Biochemist: The target is an alpha/beta hydrolase family protein from Actinomycetes, and the binder is an 87-residue minibinder.

Target: MYVFDFGAPVGFRLAERHPEWIAGLAVQNGNAYTDGLSDAARDFIALRPGQDGAEETVRGLLTLDGTRGQYETGVADVEAIAPDGWTLDQHFLDLPGRKEAQVALAFDYHSNVERYPAWQAWLRAHTPPTLIVWGRGDPFFPEPGARAYLRDLPDAELHVLDTGHFALEDRLPEIAPLLAAFLDRLRP

Starting design: GSRRRILIVMSADEDFAAEALRRFAASDDDPDVVVSAADGEVTAERVPDAPRGGDTRYVLMLLISFVSLYAPSLSVLEYALYVARNS

The predicted pose of the binder on its target:
Amino acid sequence: MYVFDFGAPVGFRLAERHPEWIAGLAVQNGNAYTDGLSDAARDFIALRPGQDGAEETVRGLLTLDGTRGQYETGVADVEAIAPDGWTLDQHFLDLPGRKEAQVALAFDYHSNVERYPAWQAWLRAHTPPTLIVWGRGDPFFPEPGARAYLRDLPDAELHVLDTGHFALEDRLPEIAPLLAAFLDRLRP
Amino acid sequence: GSRRRILIVMSADEDFAAEALRRFAASDDDPDVVVSAADGEVTAERVPDAPRGGDTRYVLMLLISFVSLYAPSLSVLEYALYVARNS
Repeated sequence: MYVFDFGAPVGFRLAERHPEWIAGLAVQNGNAYTDGLSDAARDFIALRPGQDGAEETVRGLLTLDGTRGQYETGVADVEAIAPDGWTLDQHFLDLPGRKEAQVALAFDYHSNVERYPAWQAWLRAHTPPTLIVWGRGDPFFPEPGARAYLRDLPDAELHVLDTGHFALEDRLPEIAPLLAAFLDRLRP
Repeated sequence: GSRRRILIVMSADEDFAAEALRRFAASDDDPDVVVSAADGEVTAERVPDAPRGGDTRYVLMLLISFVSLYAPSLSVLEYALYVARNS
């Protein structure tokens, strides 16, 4: 199972329900530890529905500049980011009702932080083979979040890359061989 | 090596992800890469020339961000097919 960003909460909730489905875990900028919450992340996660300016703040990240900024922030070579990713995302975000869904998702993220201890306990109990690949320039989920996994999974394979949150967009030549080799080790 | 089958799920709904995975695991004739998003299943396949025989593994990719719930970038699709072919 490969988890990225919001895919980490979904993946860990699936793993709790169906531990028999998990032969190995690959994590890419998917947080499960408070160590991986920047001050910006903490401030964003604290926003609530009906708080003055909260929805406007969240919607500000769902503009073309906000979407592009999330792709490009902390990236060593921004010209390696193909514009198709954030262009395609913005196309769907601009469809009727899509931004409302994302606002609801943002306002619910605190419920995932509340479950971090349960996911950490699951990792200790099941000790899955684990690959961690992390863009260190991530402004939301900083590098301490990646390293925090080693407290519960001391044998996890950790790779910290000089890129941002969307590490697959510019570091795919590095990540794909690591994932392929990791997956081969899950098969004796 | 063994061929892998990639399921990309782009939904924050864990029940949707579980159902997509059950359907994917039950199919014998699925493409190398399948994308399943909240508004429907989208198949993305770059068919290799070689026969799709032998040992098959599946990889669930949960590629969900604050701005991306619908379709992977071309970069992600291209390398999902790399992982499927080089396993």

How does the design sit?

Structural biologist: Every structure and outcome here comes from prediction rather than measurement, so real binding may differ. The binder's fourth strand pairs with the target's N-terminal strand, with binder Leu60 and Leu62 hydrogen-bonding to its backbone. The following loop, Leu63 to Ser73, runs among target helices, where binder Phe66 meets a hydrophobic cluster. The binder's first helix rests on target Trp21, and its second lies along target Leu168 to Leu179. Each round makes swaps in the best binder so far, the baseline.

Biochemist: How would you classify Ser87Tyr: enhancing, neutral or detrimental?

Structural biologist: Strongly detrimental, by prediction. Ser87, the binder's C-terminal residue, only brushes target Asp184, and with tyrosine the complex has no reliable pose. The ring may be awkward to accommodate, but such a faint contact hardly explains the loss.

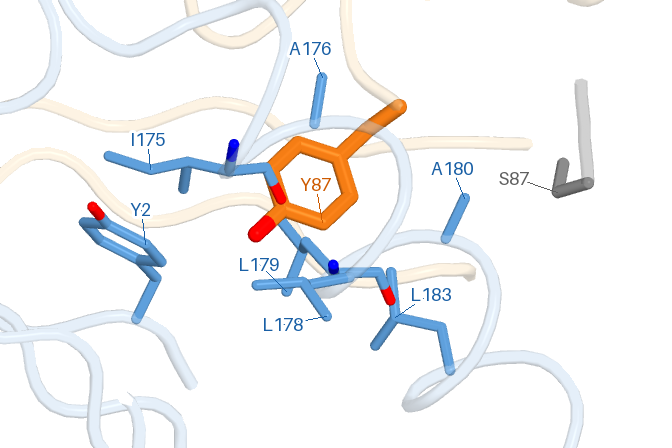
Ser87Tyr overlaid on the baseline pose near target Leu179, Ala180 and Leu183, with the old side chain gray, the new orange and target residues blue. Throughout, dashed lines are the polar contacts of just the one model drawn; some don't hold up in repeat predictions, and the text doesn't count them.

Biochemist: Is the variant with Arg22Gln, Leu60Glu and Ile64Val a poorer or better binder than the baseline?

Structural biologist: Much poorer in the model, with no trustworthy placement. In the baseline, binder Arg22 lies on target Trp21, Leu60 on target Met1, and Ile64 on target Phe6, Gly7 and Val10. Glutamate brings charge to a greasy contact and valine fills less space, but their effects cannot be separated.

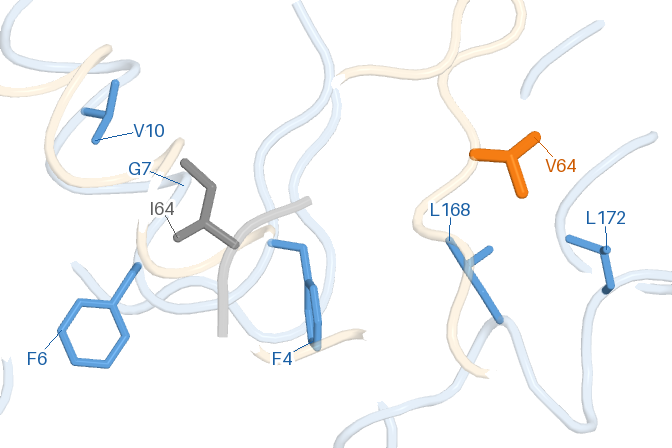
Ile64Val overlaid on the baseline pose near target Phe6, Gly7 and Val10.

Biochemist: Are Leu21Ala, Ser75Asn and Ser87Ile together likely to gain or lose affinity?

Structural biologist: Likely to lose a great deal, and the predicted pose is uncertain. Binder Leu21 leans on target Trp21, which alanine may not reach. Both serines make only glancing contacts, though either swap could contribute.

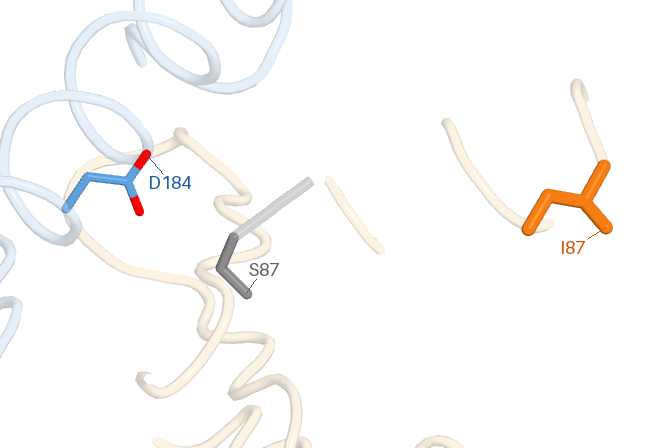
Ser87Ile overlaid on the baseline pose beside target Asp184.

Biochemist: Tell me whether Leu21Val, Val67Ile and Ser75Ala improve affinity.

Structural biologist: No, predicted affinity drops sharply, and no dependable complex emerges. Valine shortens the side chain facing target Trp21, isoleucine enlarges the one against target Thr67 and Leu93, and alanine removes a hydroxyl near target Glu169. Even conservative swaps can alter shape too much, though no culprit is isolated.

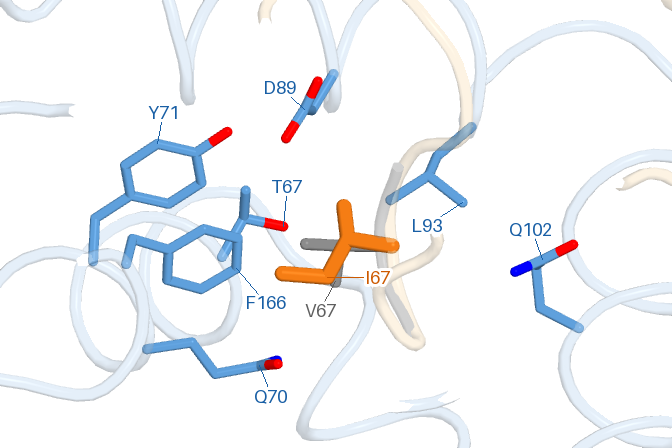
Val67Ile near target Thr67 and Leu93.

Biochemist: Where do you place Leu62Ala with Ile64Leu and Tyr70Trp?

Structural biologist: Among the strongly detrimental predictions, without a credible pose. Binder Leu62 covers target Met1, Val3, Gly7 and Val10, which alanine probably cannot do. Meanwhile leucine changes the branching against target Phe6, and tryptophan enlarges the ring against target Phe92 and Arg98.

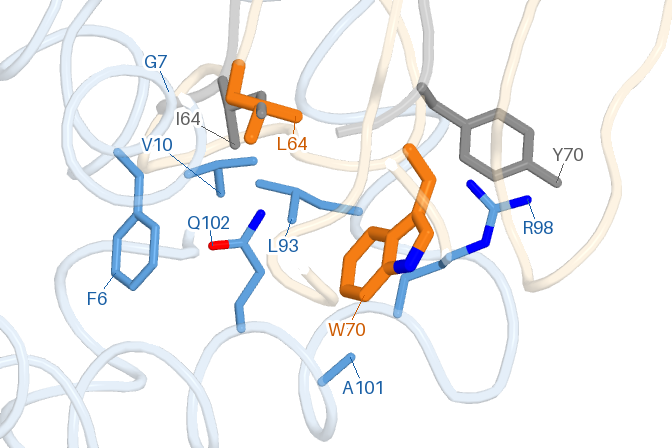
Tyr70Trp and Ile64Leu near target Arg98, Gln102, Phe6 and Val10.

Biochemist: Does Ser65Lys bind less well than the baseline, or better?

Structural biologist: Far less well, the model suggests, and it cannot place the binder with confidence. Binder Ser65 tucks against target Phe4, Asp5 and Phe166. Although lysine could in principle pair with the aspartate, this spot probably suits a small side chain better.

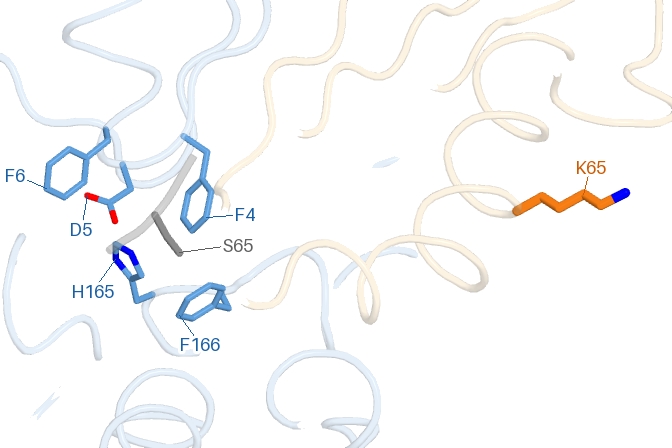
Ser65Lys overlaid on the baseline pose near target Phe4, Asp5 and Phe166.

Biochemist: Assess Arg4Glu, Leu62Asn and Tyr70Phe: a gain or a loss?

Structural biologist: A large predicted loss, with no settled pose. Binder Arg4 forms a salt bridge with target Asp184, which glutamate would repel. Asparagine puts a polar amide on the hydrophobic patch around target Val3 and Val10, and phenylalanine removes a hydroxyl near target Arg98. Any could contribute.

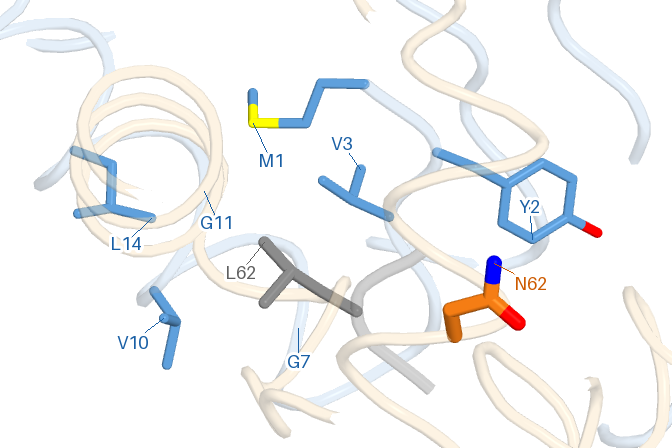
Leu62Asn overlaid on the baseline pose near target Met1, Val3 and Val10.

Biochemist: Does affinity improve with Ala18Arg, Val59Ser and Leu69Phe?

Structural biologist: No, it is expected to fall steeply, and the docking is unreliable. Binder Ala18 sits on target Trp21, Val59 on target Leu183, and Leu69 on target Gln102. Arginine and phenylalanine might crowd their sites, while serine gives up hydrophobic surface.

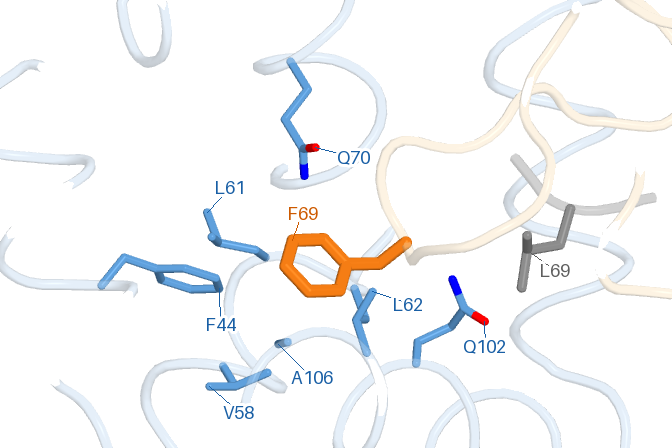
Leu69Phe overlaid on the baseline pose near target Leu61, Leu62 and Gln102.

Biochemist: Is Ser2Arg enhancing, neutral or detrimental?

Structural biologist: Strongly enhancing, by prediction, so it becomes the baseline. Binder Ser2 has no lasting contact, whereas arginine reaches target Pro188. Binder Arg57 also gains a hydrogen bond to the backbone of target Arg187, and binder Leu63 meets target Leu168, though the salt bridge from binder Glu14 to target Arg17 goes. The long side chain may help secure the target's C-terminal tail.

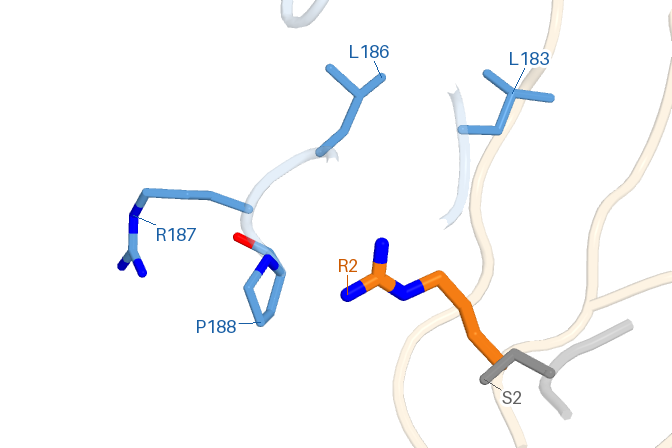
Ser2Arg near target Arg187 and Pro188.

Biochemist: Against that baseline, is Ser65Lys with Val67Leu and Ser73Lys weaker or stronger?

Structural biologist: Much weaker as modelled, with no convincing pose. Lysine again occupies the spot by target Phe4 and Phe166, leucine adds bulk against target Leu93, and binder Ser73 gives up the hydroxyl that bonds to target Glu169. Ser65Lys's earlier result makes it a plausible suspect.

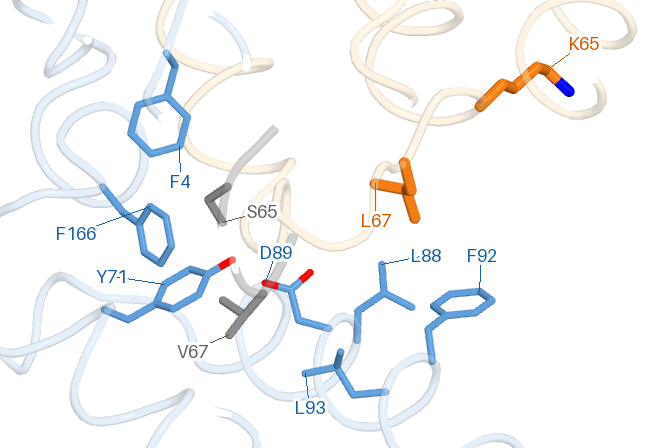
Val67Leu and Ser65Lys overlaid on the baseline pose near target Leu93, Phe4 and Phe166.

Biochemist: Would Ile64Ala gain or lose affinity?

Structural biologist: It is predicted to lose heavily. Alanine keeps the backbone hydrogen bonds to target Phe6 and Gly7 but packs only against Phe6, and binder Leu63 leaves target Leu168. Backbone pairing alone seems insufficient; isoleucine's bulk probably helps seat the loop.

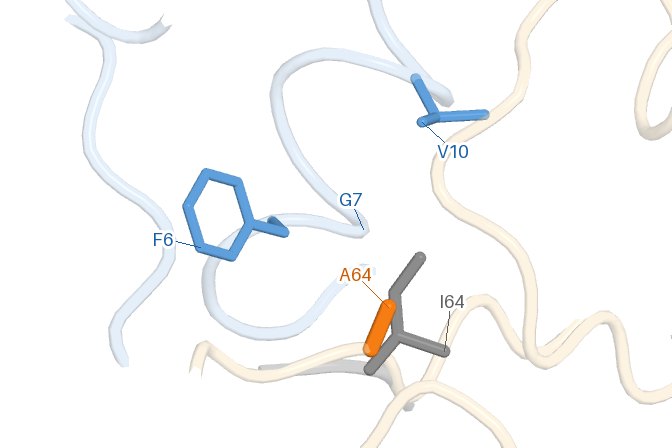
Ile64Ala beside target Phe6, Gly7 and Val10.

Biochemist: Do Arg2Leu, Asp15Trp and Ile64Arg improve affinity?

Structural biologist: No, computed affinity falls far, and the pose is in doubt. The swaps replace the arginine on target Pro188, remove binder Asp15's salt bridge with target Arg17, and bring charge against target Phe6. Each is a plausible cost.

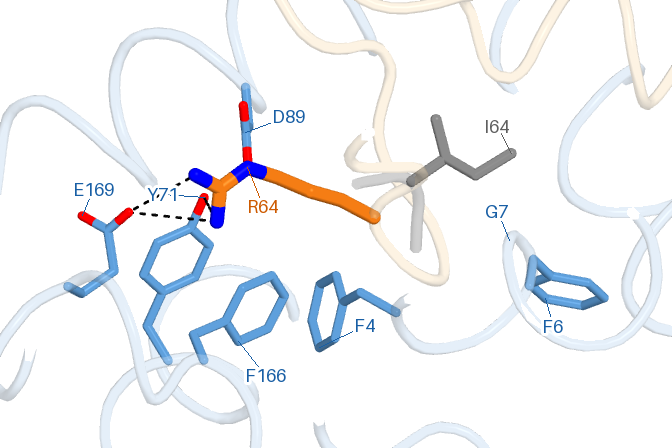
Ile64Arg near target Phe4, Phe6 and Gly7.

Biochemist: How do you classify Tyr79Ala?

Structural biologist: Detrimental, in the prediction. From the binder's second helix, Tyr79 spans target Tyr2, Leu168, Leu172, Ile175, Ala176 and Leu179. Alanine merely grazes part of that surface, so the loss probably reflects hydrophobic area left uncovered.

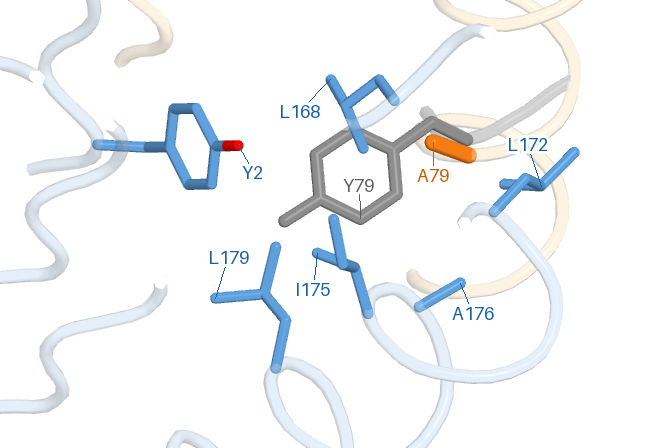
Tyr79Ala near target Tyr2, Leu172, Ile175 and Leu179.

Biochemist: Is the Arg22Thr, Ser75Tyr and Tyr82Phe variant poorer or better than the baseline?

Structural biologist: Predicted to be much poorer. Binder Arg22 hydrogen-bonds to target His18 and lies on Trp21, which threonine scarcely reaches. Binder Ser75 bonds to target Glu169, and binder Tyr82 rests on target Ala176 and Pro177; neither replacement keeps a stable contact. Both binder helices lose interactions, so no single swap takes the blame.

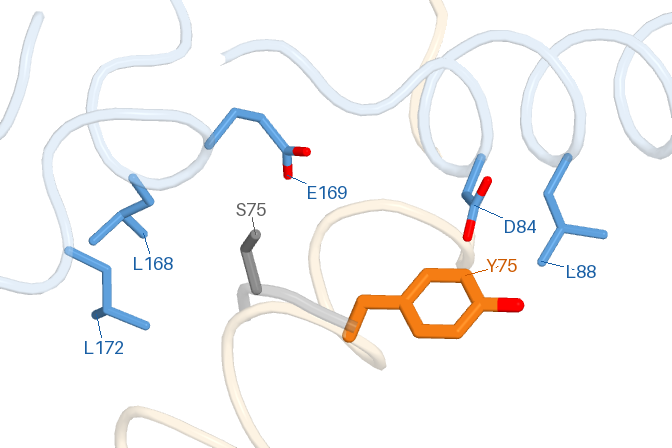
Ser75Tyr near target Leu168, Glu169 and Leu172.

Biochemist: What is your assessment of Arg4Val, Ser65Met and Ser87Lys?

Structural biologist: A large expected loss of affinity. Valine abandons binder Arg4's contacts with target Ala180, Leu183 and Asp184, although binder Lys87 takes up those partners, salt bridge included. Methionine shifts from serine's site by target Phe4, Asp5 and Phe166 to target Phe6 and Leu105, and binder Tyr70 loses target Gln102. The new contacts apparently do not compensate.

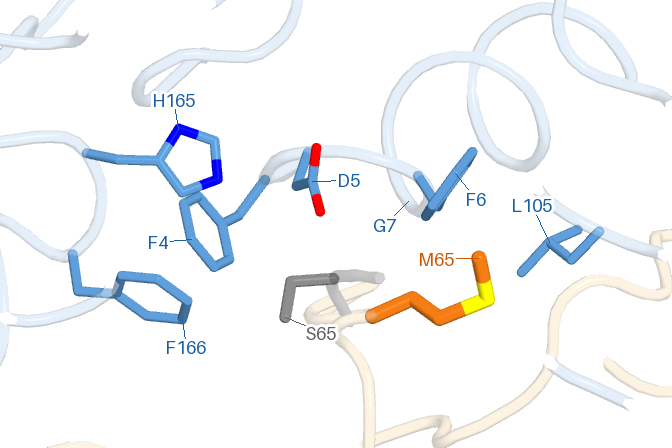
Ser65Met near target Phe4, Phe6, Leu105 and Phe166.

Biochemist: Tell me whether Arg57Glu improves affinity.

Structural biologist: No, predicted affinity drops a long way. On the binder's fourth strand, glutamate trades arginine's hydrogen bond to the backbone of target Arg187 for a salt bridge with its side chain. However, binder Arg4 now lies near that same positive charge and loses its bond to target Ala180, and the binder's first helix sheds contacts. These shifts may outweigh the new pairing.

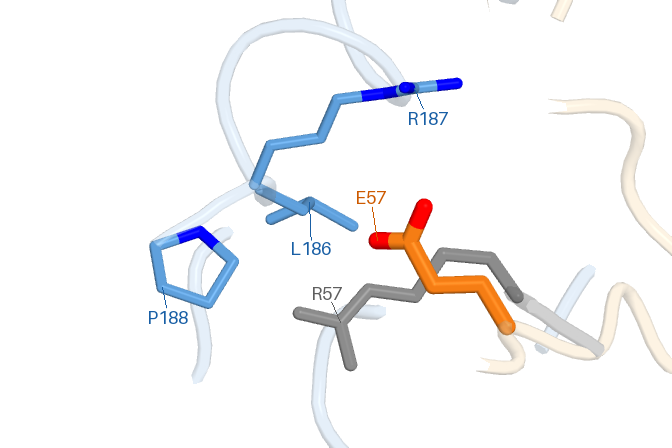
Arg57Glu near target Leu186, Arg187 and Pro188.

Biochemist: How would you classify Ala38Pro, Arg57Glu and Leu74Arg together?

Structural biologist: Enhancing, by prediction, and all three carry into the baseline. Binder Glu57 now packs against target Arg187 as well as forming the salt bridge. Position 38 makes no lasting contact before or after, and binder Arg74 only skims target Asp84, losing leucine's packing and backbone bond. Since Arg57Glu alone fares badly, one or both companions must matter. Proline might stiffen its loop, but the contacts do not explain the gain.

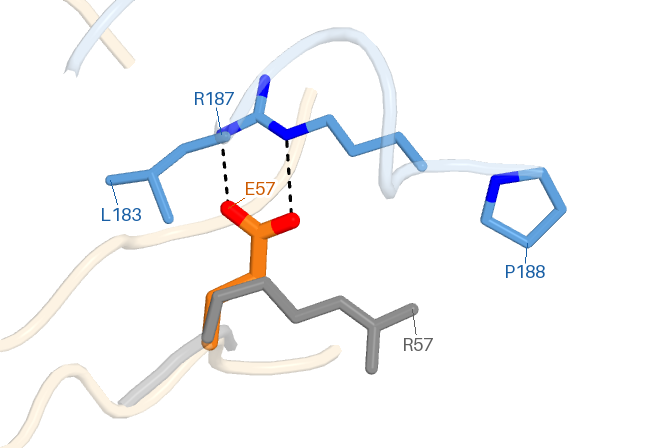
Arg57Glu near target Leu183, Arg187 and Pro188.

Biochemist: Does Ser65Arg bind more weakly or more strongly than that baseline?

Structural biologist: More weakly, the model predicts. Arginine still touches target Phe4 and Phe166 but loses Asp5, despite its opposite charge. Nearby, binder Phe66 loses target Val58, binder Val67 loses target Leu93, and binder Tyr70 stops packing on target Gln102. A long side chain seems to unseat the loop, consistent with the lysine and methionine variants.

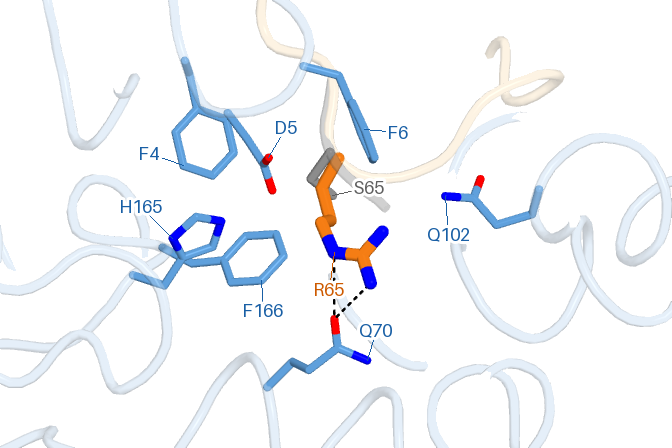
Ser65Arg near target Phe4, Asp5 and Phe166.

Biochemist: Which design is best overall?

Structural biologist: The one carrying Ser2Arg, Ala38Pro, Arg57Glu and Leu74Arg. Its predicted binding is far better than the starting design's, and its interface is modelled with confidence.

Final design: GRRRRILIVMSADEDFAAEALRRFAASDDDPDVVVSAPDGEVTAERVPDAPRGGDTEYVLMLLISFVSLYAPSRSVLEYALYVARNS

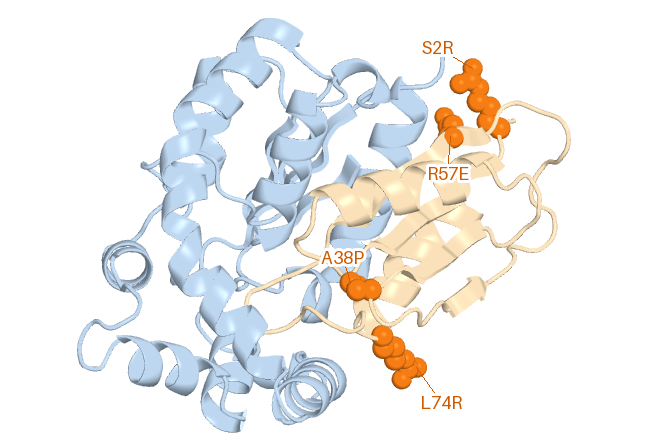
The whole final complex, with the target pale blue, the binder pale orange and side chains that differ from the start as orange spheres.

Biochemist: What does this target want from a binder?

Structural biologist: The predictions favor a strand paired with the target's N-terminus, followed by a closely fitted loop. Single swaps support a bulky hydrophobic isoleucine at binder position 64, a small serine at 65, a broad aromatic at 79, and arginine at 2 to reach the target's tail.

Contacts and combined swaps suggest, less firmly, keeping binder Leu62 on target Val3 and Val10, binder Tyr70 by target Phe92, and binder Leu21 and Arg22 on target Trp21. Binder Phe66, never varied, sits among target Phe44, Val58, Leu61 and Leu62. Polar support comes from binder Arg4 with target Asp184, Asp15 with target Arg17, and Ser73 and Ser75 with target Glu169.

The predictions disfavor long side chains at binder position 65, alanine at 64 or 79, and tyrosine at 87. A new salt bridge is no guarantee either: they favor glutamate at 57 only in the design that also carries Pro38 and Arg74.